The target is an archaeal transcriptional regulator of the Lrp/AsnC family.

Target sequence: MPPFHWYLEGDRVVLNAYVLIKVASGHEKPVLSKLRELNNVDCADLVYGIYDIILKVSVKNVEELDDFVFGVIRQMEGVMETMTCICSGGEKDESS

Starting nanobody, numbered sequentially along the chain: QVQLQESGGGLVQPGGSLRLSCAASGFTFSDHYMSWVRQAPGEGREWVSSINDSGTSAFYAKSVKGRFTIARDNVKNTLYLLMDSLKSDDTAVYYCAKPGDGPGSEGWSWGQGTQVTVSS

Predicted starting complex, target first:
């Protein structure tokens, strides 16, 4: 038996968001690979359009979302800009 | 000028624990996100963990989640990484890092690094 159980703090509401990412030329696959290694990233895909990558993130609240985007995602080599779209409705879409 | 000095590395057996520290100076520590980044021999740098300015949000790479804990003491201007259940794949030089103000890795400030070796 593990010596402790990981408790989901708050586990009431999980905020879901999509983050659209524009990367410098040649950084598409390296950034995608790194994004997929992040714990809070549910999925990440290359896309066509004005942005290069779309990813879905799960966090506790808006403050944590901002910390993740500005403190982790925007700090990756090759990331040029991000746009965050918070899912509407407040519906829980993953197990707690 | 930003100065970051890591300490606490060493040789440890698999399953062991270490506590890394990073003394920060030359900037207002409590106003900045901080990160740990590691580099194994012959490999690129791998982000390990980040913590927000107040210490209320922390983020981890999947490879270390549940085993490592990032923490900060804004009174002592010190960043910590508590490493439990260490494995051979954790062998690396660990760097304390202050991310830059712009997007991407531009303007990052790095420490000298501290060696962690997990061997048996």
């Amino acid at each position: 038996m593990p010596p402790f159980h990981w408790y989901l703090e708050g586990d009431r509401v999980v905020l879901n968001a999509y983050v659209l990412i524009k990367v410098a030329s040649g950084h598409e696959k390296p950034v995608l690979s790194k994004l997929r290694e992040l714990n809070n990233v549910d999925c990440a895909d290359l896309v066509y359009g004005i942005y290069d990558i779309i990813l879905k993130v799960s966090v506790k609240n808006v403050e944590e979302l901002d910390d993740f985007v500005f403190g982790v995602i925007r700090q990756m080599e090759g990331v040029m800009e991000t746009m965050t779209c918070i899912c509407s409705g407040g519906e829980k879409d993953e197990s707690s | 000028q930003v100065q970051l000095q890591e300490s606490g590395g060493g040789l440890v057996q698999p399953g062991g624990s270490l506590r890394l520290s990073c003394a920060a100076s030359g900037f207002t520590f409590s106003d900045h996100y901080m990160s740990w980044v590691r580099q194994a021999p012959g490999e690129g740098r791998e982000w390990v963990s980040s913590i927000n300015d107040s210490g209320t949000s922390a983020f981890y790479a999947k490879s270390v989640k549940g085993r490592f804990t990032i923490a900060r003491d804004n009174v002592k201007n010190t960043l910590y990484l508590l490493m439990d259940s260490l494995k051979s794949d954790d062998t690396a030089v660990y760097y304390c890092a202050k991310p830059g103000d712009g997007p991407g890795s531009e303007g990052w400030s790095w420490g000298q690094g501290t060696q962690v070796t997990v061997s048996s």

All structures and effects described here are computed predictions, not measurements, and real binding may differ.

## Mutant 1

Problem: The binder's Phe59, in CDR2, lies against target Glu64, Asp67, Phe68 and Val72, and its Pro99, in CDR3, rests on target Gln75. What does F59N/P99Y do?

Solution: Predicted binding is greatly reduced, so the starting design remains the parent sequence. No reliable complex emerges. Losing the broad aromatic contact of Phe59 is a plausible cause, but the two replacements cannot be separated.

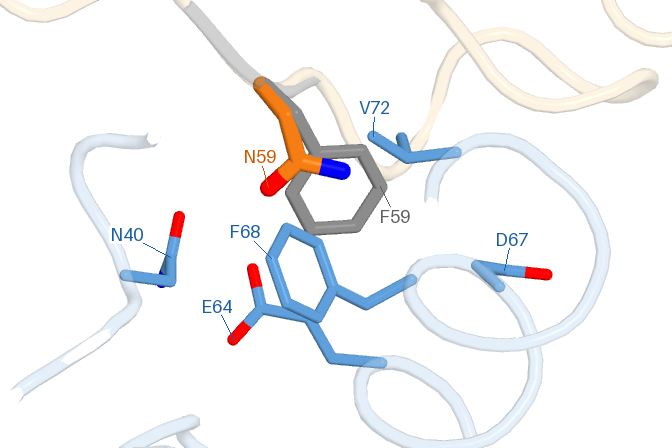
F59N near target Glu64, Asp67, Phe68 and Val72, with the old side chain gray, the new one orange and target residues blue. Each close-up shows one of several predicted models, with close polar atoms joined by dashes; the discussion ignores those that don't recur across predictions.

## Mutant 2

Problem: In CDR3, Pro103 grazes target Arg74, Val79 and Met80, while Ser105 just reaches target Gln75 and Glu77. How does P103L/S105F fare?

Solution: The modelled interaction gets much weaker, and neither replacement is kept. The binder's placement becomes uncertain; perhaps the loop cannot accommodate these two hydrophobic side chains.

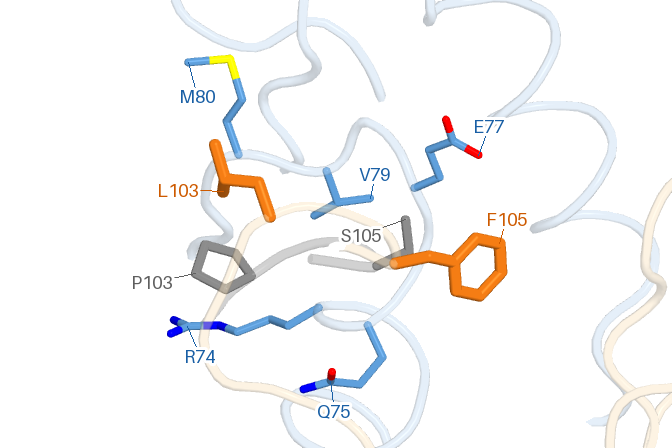
P103L/S105F beside target Arg74, Gln75, Glu77, Val79 and Met80.

## Mutant 3

Problem: Tyr33 in CDR1 hydrogen-bonds to target Asp67 and sits against it and Gly71. Binder Phe59 covers target Glu64, Asp67, Phe68 and Val72. What follows from Y33G/F59L?

Solution: The predicted effect is strongly negative, and the parent sequence stands. The new contacts cannot be trusted, but removing two aromatic rings probably strips away much of the packing against the target helix.

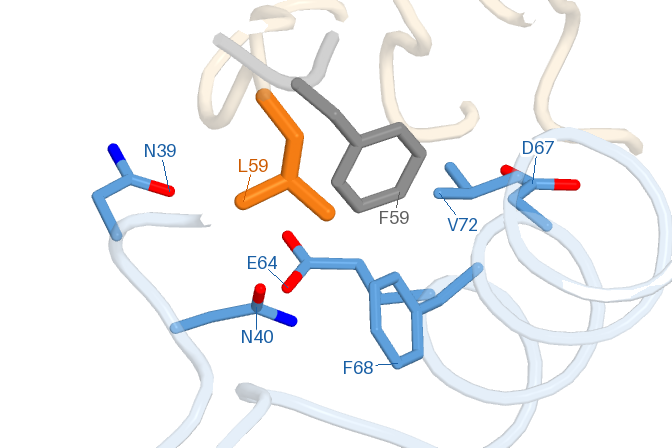
F59L among target Glu64, Asp67, Phe68 and Val72.

## Mutant 4

Problem: Binder Pro103 makes only glancing contact with target Arg74, Val79 and Met80. What happens with P103L alone?

Solution: Predicted binding is reduced, and the mutant is set aside. It has no dependable docked structure. Leucine may give up proline's restraint on the loop without adding a compensating contact.

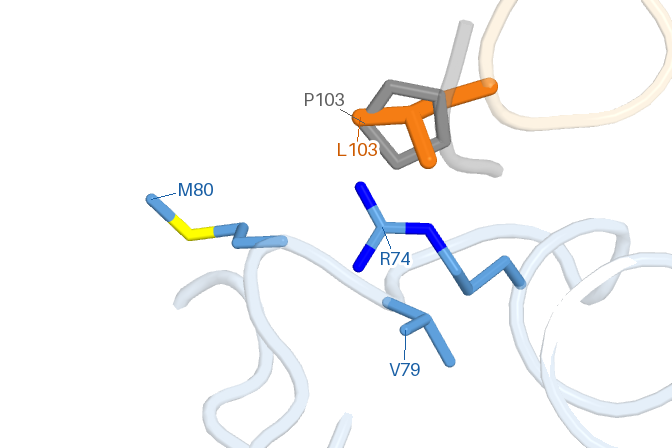
P103L next to target Arg74, Val79 and Met80.

## Mutant 5

Problem: Binder Trp108 leans on target Gln75 and hydrogen-bonds to it, while binder Pro103 skims target Arg74, Val79 and Met80. What is the effect of P103W/W108Y?

Solution: A much weaker modelled interaction leaves the parent sequence in place. No clear binding arrangement is found. Tyrosine may fail to reproduce the bond to Gln75, or tryptophan may fit poorly at 103.

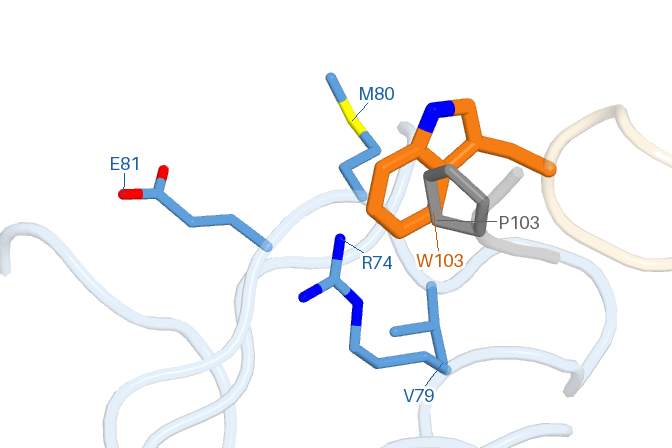
P103W with target Arg74, Val79, Met80 and Glu81.

## Mutant 6

Problem: In CDR2, Ser50 lightly touches target Gly71 and Val72, and Phe59 presses on target Glu64, Asp67, Phe68 and Val72. Each replacement in S50G/F59Y is chemically modest; what do they do together?

Solution: Predicted binding falls sharply, and the pair is dropped. The binder cannot be placed with confidence. An added hydroxyl may be hard to bury at 59, or glycine may loosen the strand at 50.

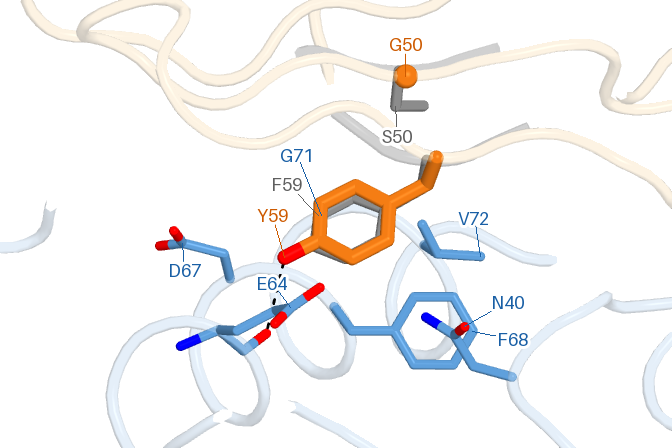
S50G/F59Y facing target Glu64, Asp67, Phe68, Gly71 and Val72.

## Mutant 7

Problem: Binder Tyr33 contacts target Asp67 and Gly71, with a hydrogen bond to the former, and binder Pro99 meets target Gln75. How does Y33F/P99Q compare with the parent sequence?

Solution: The modelled interaction gets much stronger, and this mutant becomes the parent sequence. Phe33 loses the hydrogen bond but keeps the packing. Gln99 still rests on Gln75 and adds a hydrogen bond to the backbone of target Gly71. That bond, which proline's side chain cannot make, may explain the gain, though neither replacement is tested alone.

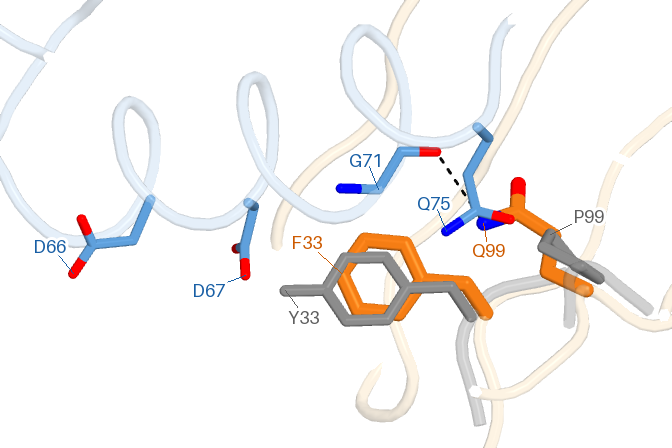
Y33F/P99Q alongside target Asp66, Asp67, Gly71 and Gln75.

## Mutant 8

Problem: Asn52 in CDR2 sits against target Asp67 and hydrogen-bonds to it. In the current parent sequence, Gly104 only brushes target Arg74, Gln75 and Met76. What does N52R/G104L bring?

Solution: The predicted effect is large and negative, so both are discarded. No trustworthy complex shows why. Despite its complementary charge, arginine may be too long to replace asparagine, and the loop may need glycine's backbone freedom at 104.

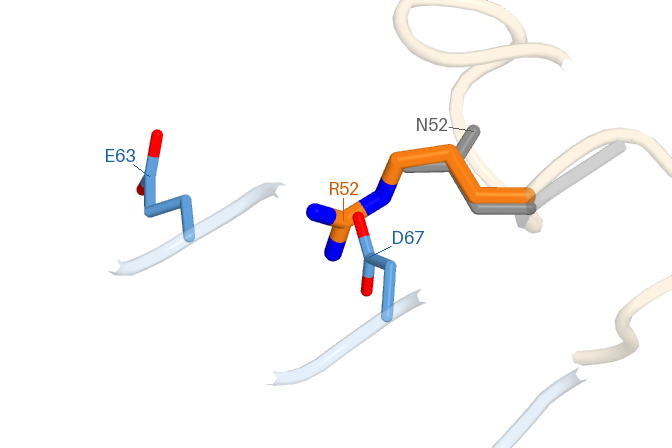
N52R near target Glu63 and Asp67.

## Mutant 9

Problem: Binder Ser50 now grazes only target Val72, and binder Gly100 scarcely meets target Gln75. How do the branched side chains of S50T/G100V perform?

Solution: Predicted binding is reduced, and the parent sequence is retained. Thr50 lightly touches target Gly71 as well as Val72, and Val100 stays at the margin of Gln75. These contacts do not explain the decline.

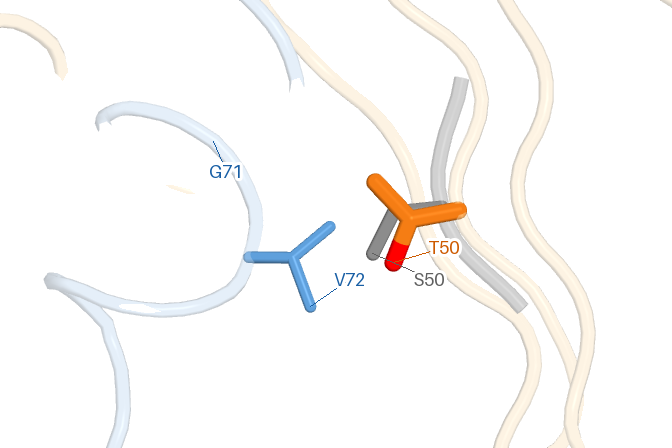
S50T beside target Gly71 and Val72.

## Mutant 10

Problem: Binder Asn52 holds target Asp67 through packing and a hydrogen bond. What results from N52T, which keeps the position small and polar?

Solution: This single replacement makes the modelled interaction far weaker and is not carried forward. The binding geometry becomes unclear. Asparagine's amide probably has a reach and orientation toward Asp67 that threonine's shorter, branched side chain cannot match.

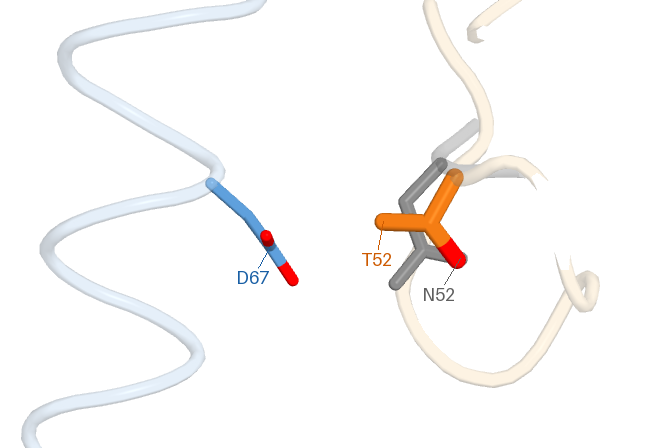
N52T with target Asp67.

## Mutant 11

Problem: Gly102 in CDR3 has faint contact with target Gln75. What does adding a negative charge with G102D do?

Solution: The predicted effect is negative, so glycine stays. Asp102 touches Gln75 just as faintly, so the contacts offer no explanation. One possibility is that a side chain here restricts the shape of the loop.

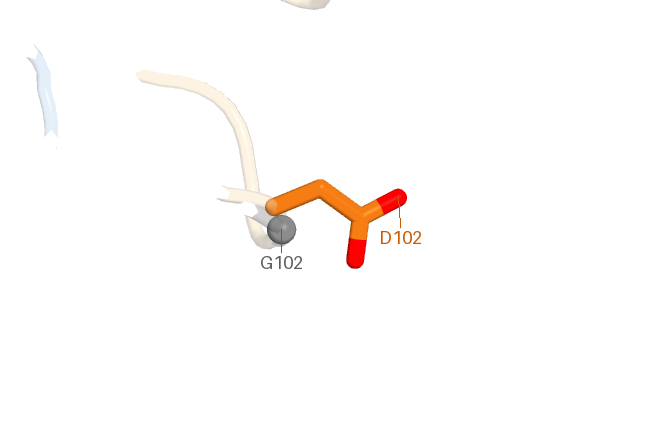
G102D, with no target residue close enough to be drawn.

## Mutant 12

Problem: Binder Ser105 skims target Gln75 and Glu77, while binder Gly107 has no consistent contact with the target. What is expected of S105P/G107D?

Solution: Predicted binding is improved, and both replacements enter the parent sequence. Pro105 settles against Glu77, Asp107 makes no lasting contact, and the backbone of binder Gly102 gains a hydrogen bond to Gln75. Proline may stiffen CDR3 in a useful shape, although Asp107 could also contribute indirectly.

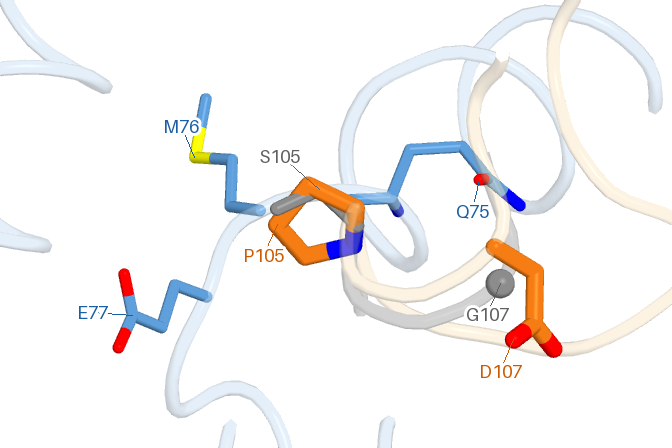
S105P/G107D near target Gln75, Met76 and Glu77.

## Mutant 13

Problem: In CDR2, Ser57 touches and hydrogen-bonds to target Asp67, and Phe59 spans target Glu64, Asp67, Phe68 and Val72. How does the charged pair S57R/F59E behave?

Solution: The modelled interaction weakens greatly, and the parent sequence is unchanged. No convincing complex is predicted. Glutamate would replace a ring with a negative charge near two acidic target residues, and arginine may disrupt the short-range bond that serine makes.

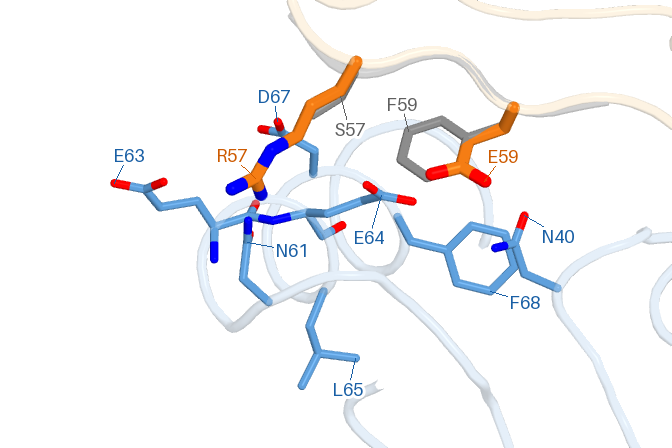
S57R/F59E among target Glu63, Glu64, Asp67 and Phe68.

## Mutant 14

Problem: Binder Gln99 hydrogen-bonds to the backbone of target Gly71, and binder Glu106 has no regular partner on the target. What comes of Q99T/E106S?

Solution: Predicted binding is reduced, and the pair is left behind. Thr99 loses the bond and merely brushes target Gln75, while Ser106 remains unengaged. The backbone bond from binder Gly102 to Gln75 also disappears. Threonine is probably too short to reach Gly71, but either replacement could have shifted the loop.

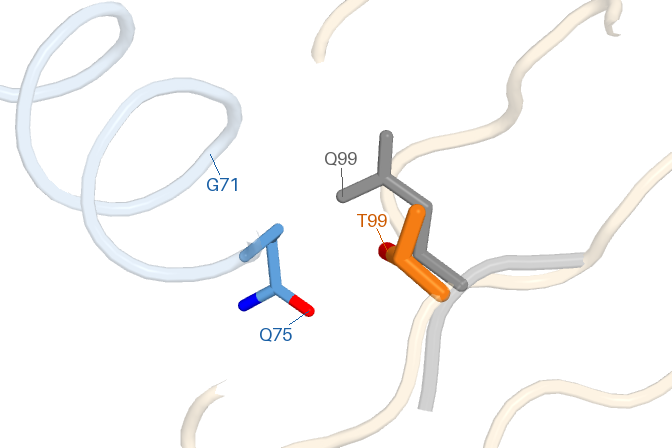
Q99T next to target Gly71 and Gln75.

## Mutant 15

Problem: Binder Phe33 rests on target Asp67 and Gly71, and the backbone of binder Gly102 hydrogen-bonds to target Gln75. What does F33S/G102R change?

Solution: The predicted effect is strongly negative, and the parent sequence carries on. Ser33 has no stable contact with the target, and Arg102 only grazes Gln75, without the bond. Both losses probably matter, though their shares are unknown.

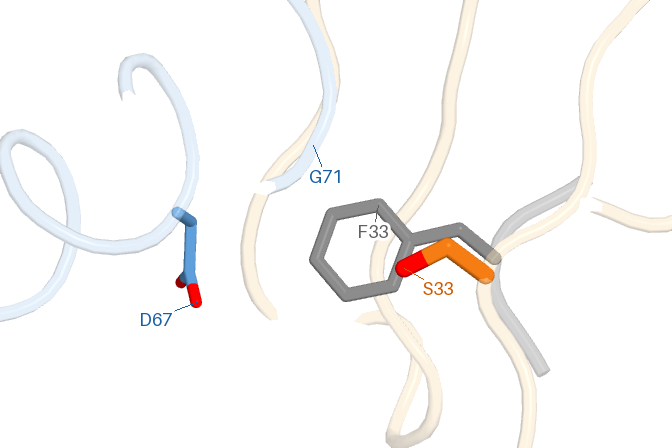
F33S opposite target Asp67 and Gly71.

## Mutant 16

Problem: In the current parent sequence, Pro103 lightly touches target Arg74 and Gln75. How does P103Y fare?

Solution: The modelled interaction gets stronger, and the replacement is kept. Tyr103 hydrogen-bonds to target Arg74 and lies against Arg74, Val79, Met80 and Glu81. Binder Phe33 also gains contact with target Phe70. A flat ring with a polar tip seems to suit this partly hydrophobic, partly charged patch. Leucine lacks that combination, though both it and tryptophan were tried in an earlier parent sequence.

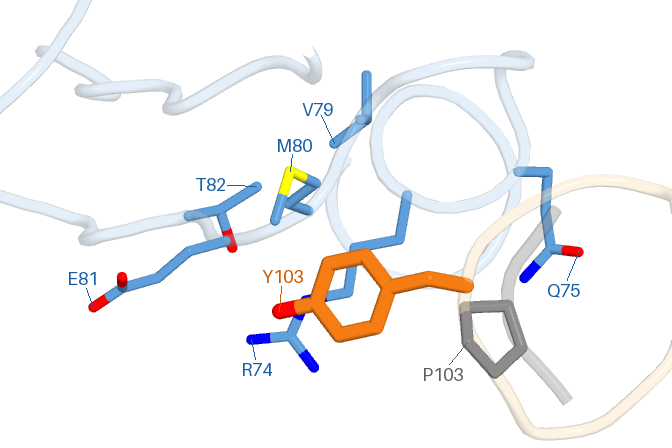
P103Y with target Arg74, Val79, Met80 and Glu81.

## What the predictions favor

The best design is mutant 16, which carries Y33F/P99Q/P103Y/S105P/G107D and has greatly improved predicted binding over the start.

Final sequence: QVQLQESGGGLVQPGGSLRLSCAASGFTFSDHFMSWVRQAPGEGREWVSSINDSGTSAFYAKSVKGRFTIARDNVKNTLYLLMDSLKSDDTAVYYCAKQGDGYGPEDWSWGQGTQVTVSS

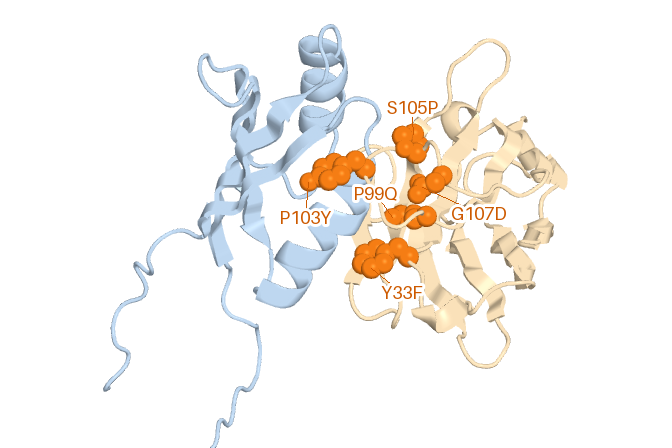
The final complex, with the target pale blue, the binder pale orange and side chains that differ from the start as orange spheres.

Against the target helix around Asp67 to Val72, the predictions favor phenylalanine at binder positions 33 and 59, with the compact polar Asn52 and Ser57 hydrogen-bonding to target Asp67. The framework also takes part, although it is never varied: Trp47 meets target Leu38 and Val72, while Tyr60, Lys62 and Lys65 engage the target stretch from Arg36 to Asn39.

In CDR3, they favor a glutamine at 99 that reaches the backbone of target Gly71, and a tyrosine at 103 that covers target Arg74 and Val79 to Glu81. Binder Gly102 and Gly104 bond through their backbones to target Gln75 and Arg74, respectively. Binder Pro105, introduced together with Asp107, rests on target Glu77, and binder Trp108 holds target Gln75.

On the evidence of single replacements, the predictions disfavor threonine at binder position 52, aspartate at 102 and leucine at 103. Less directly, the paired mutants argue against removing the ring at 33, replacing Phe59 or Trp108, shortening Gln99, or putting bulky side chains on the glycines at 100, 102 and 104.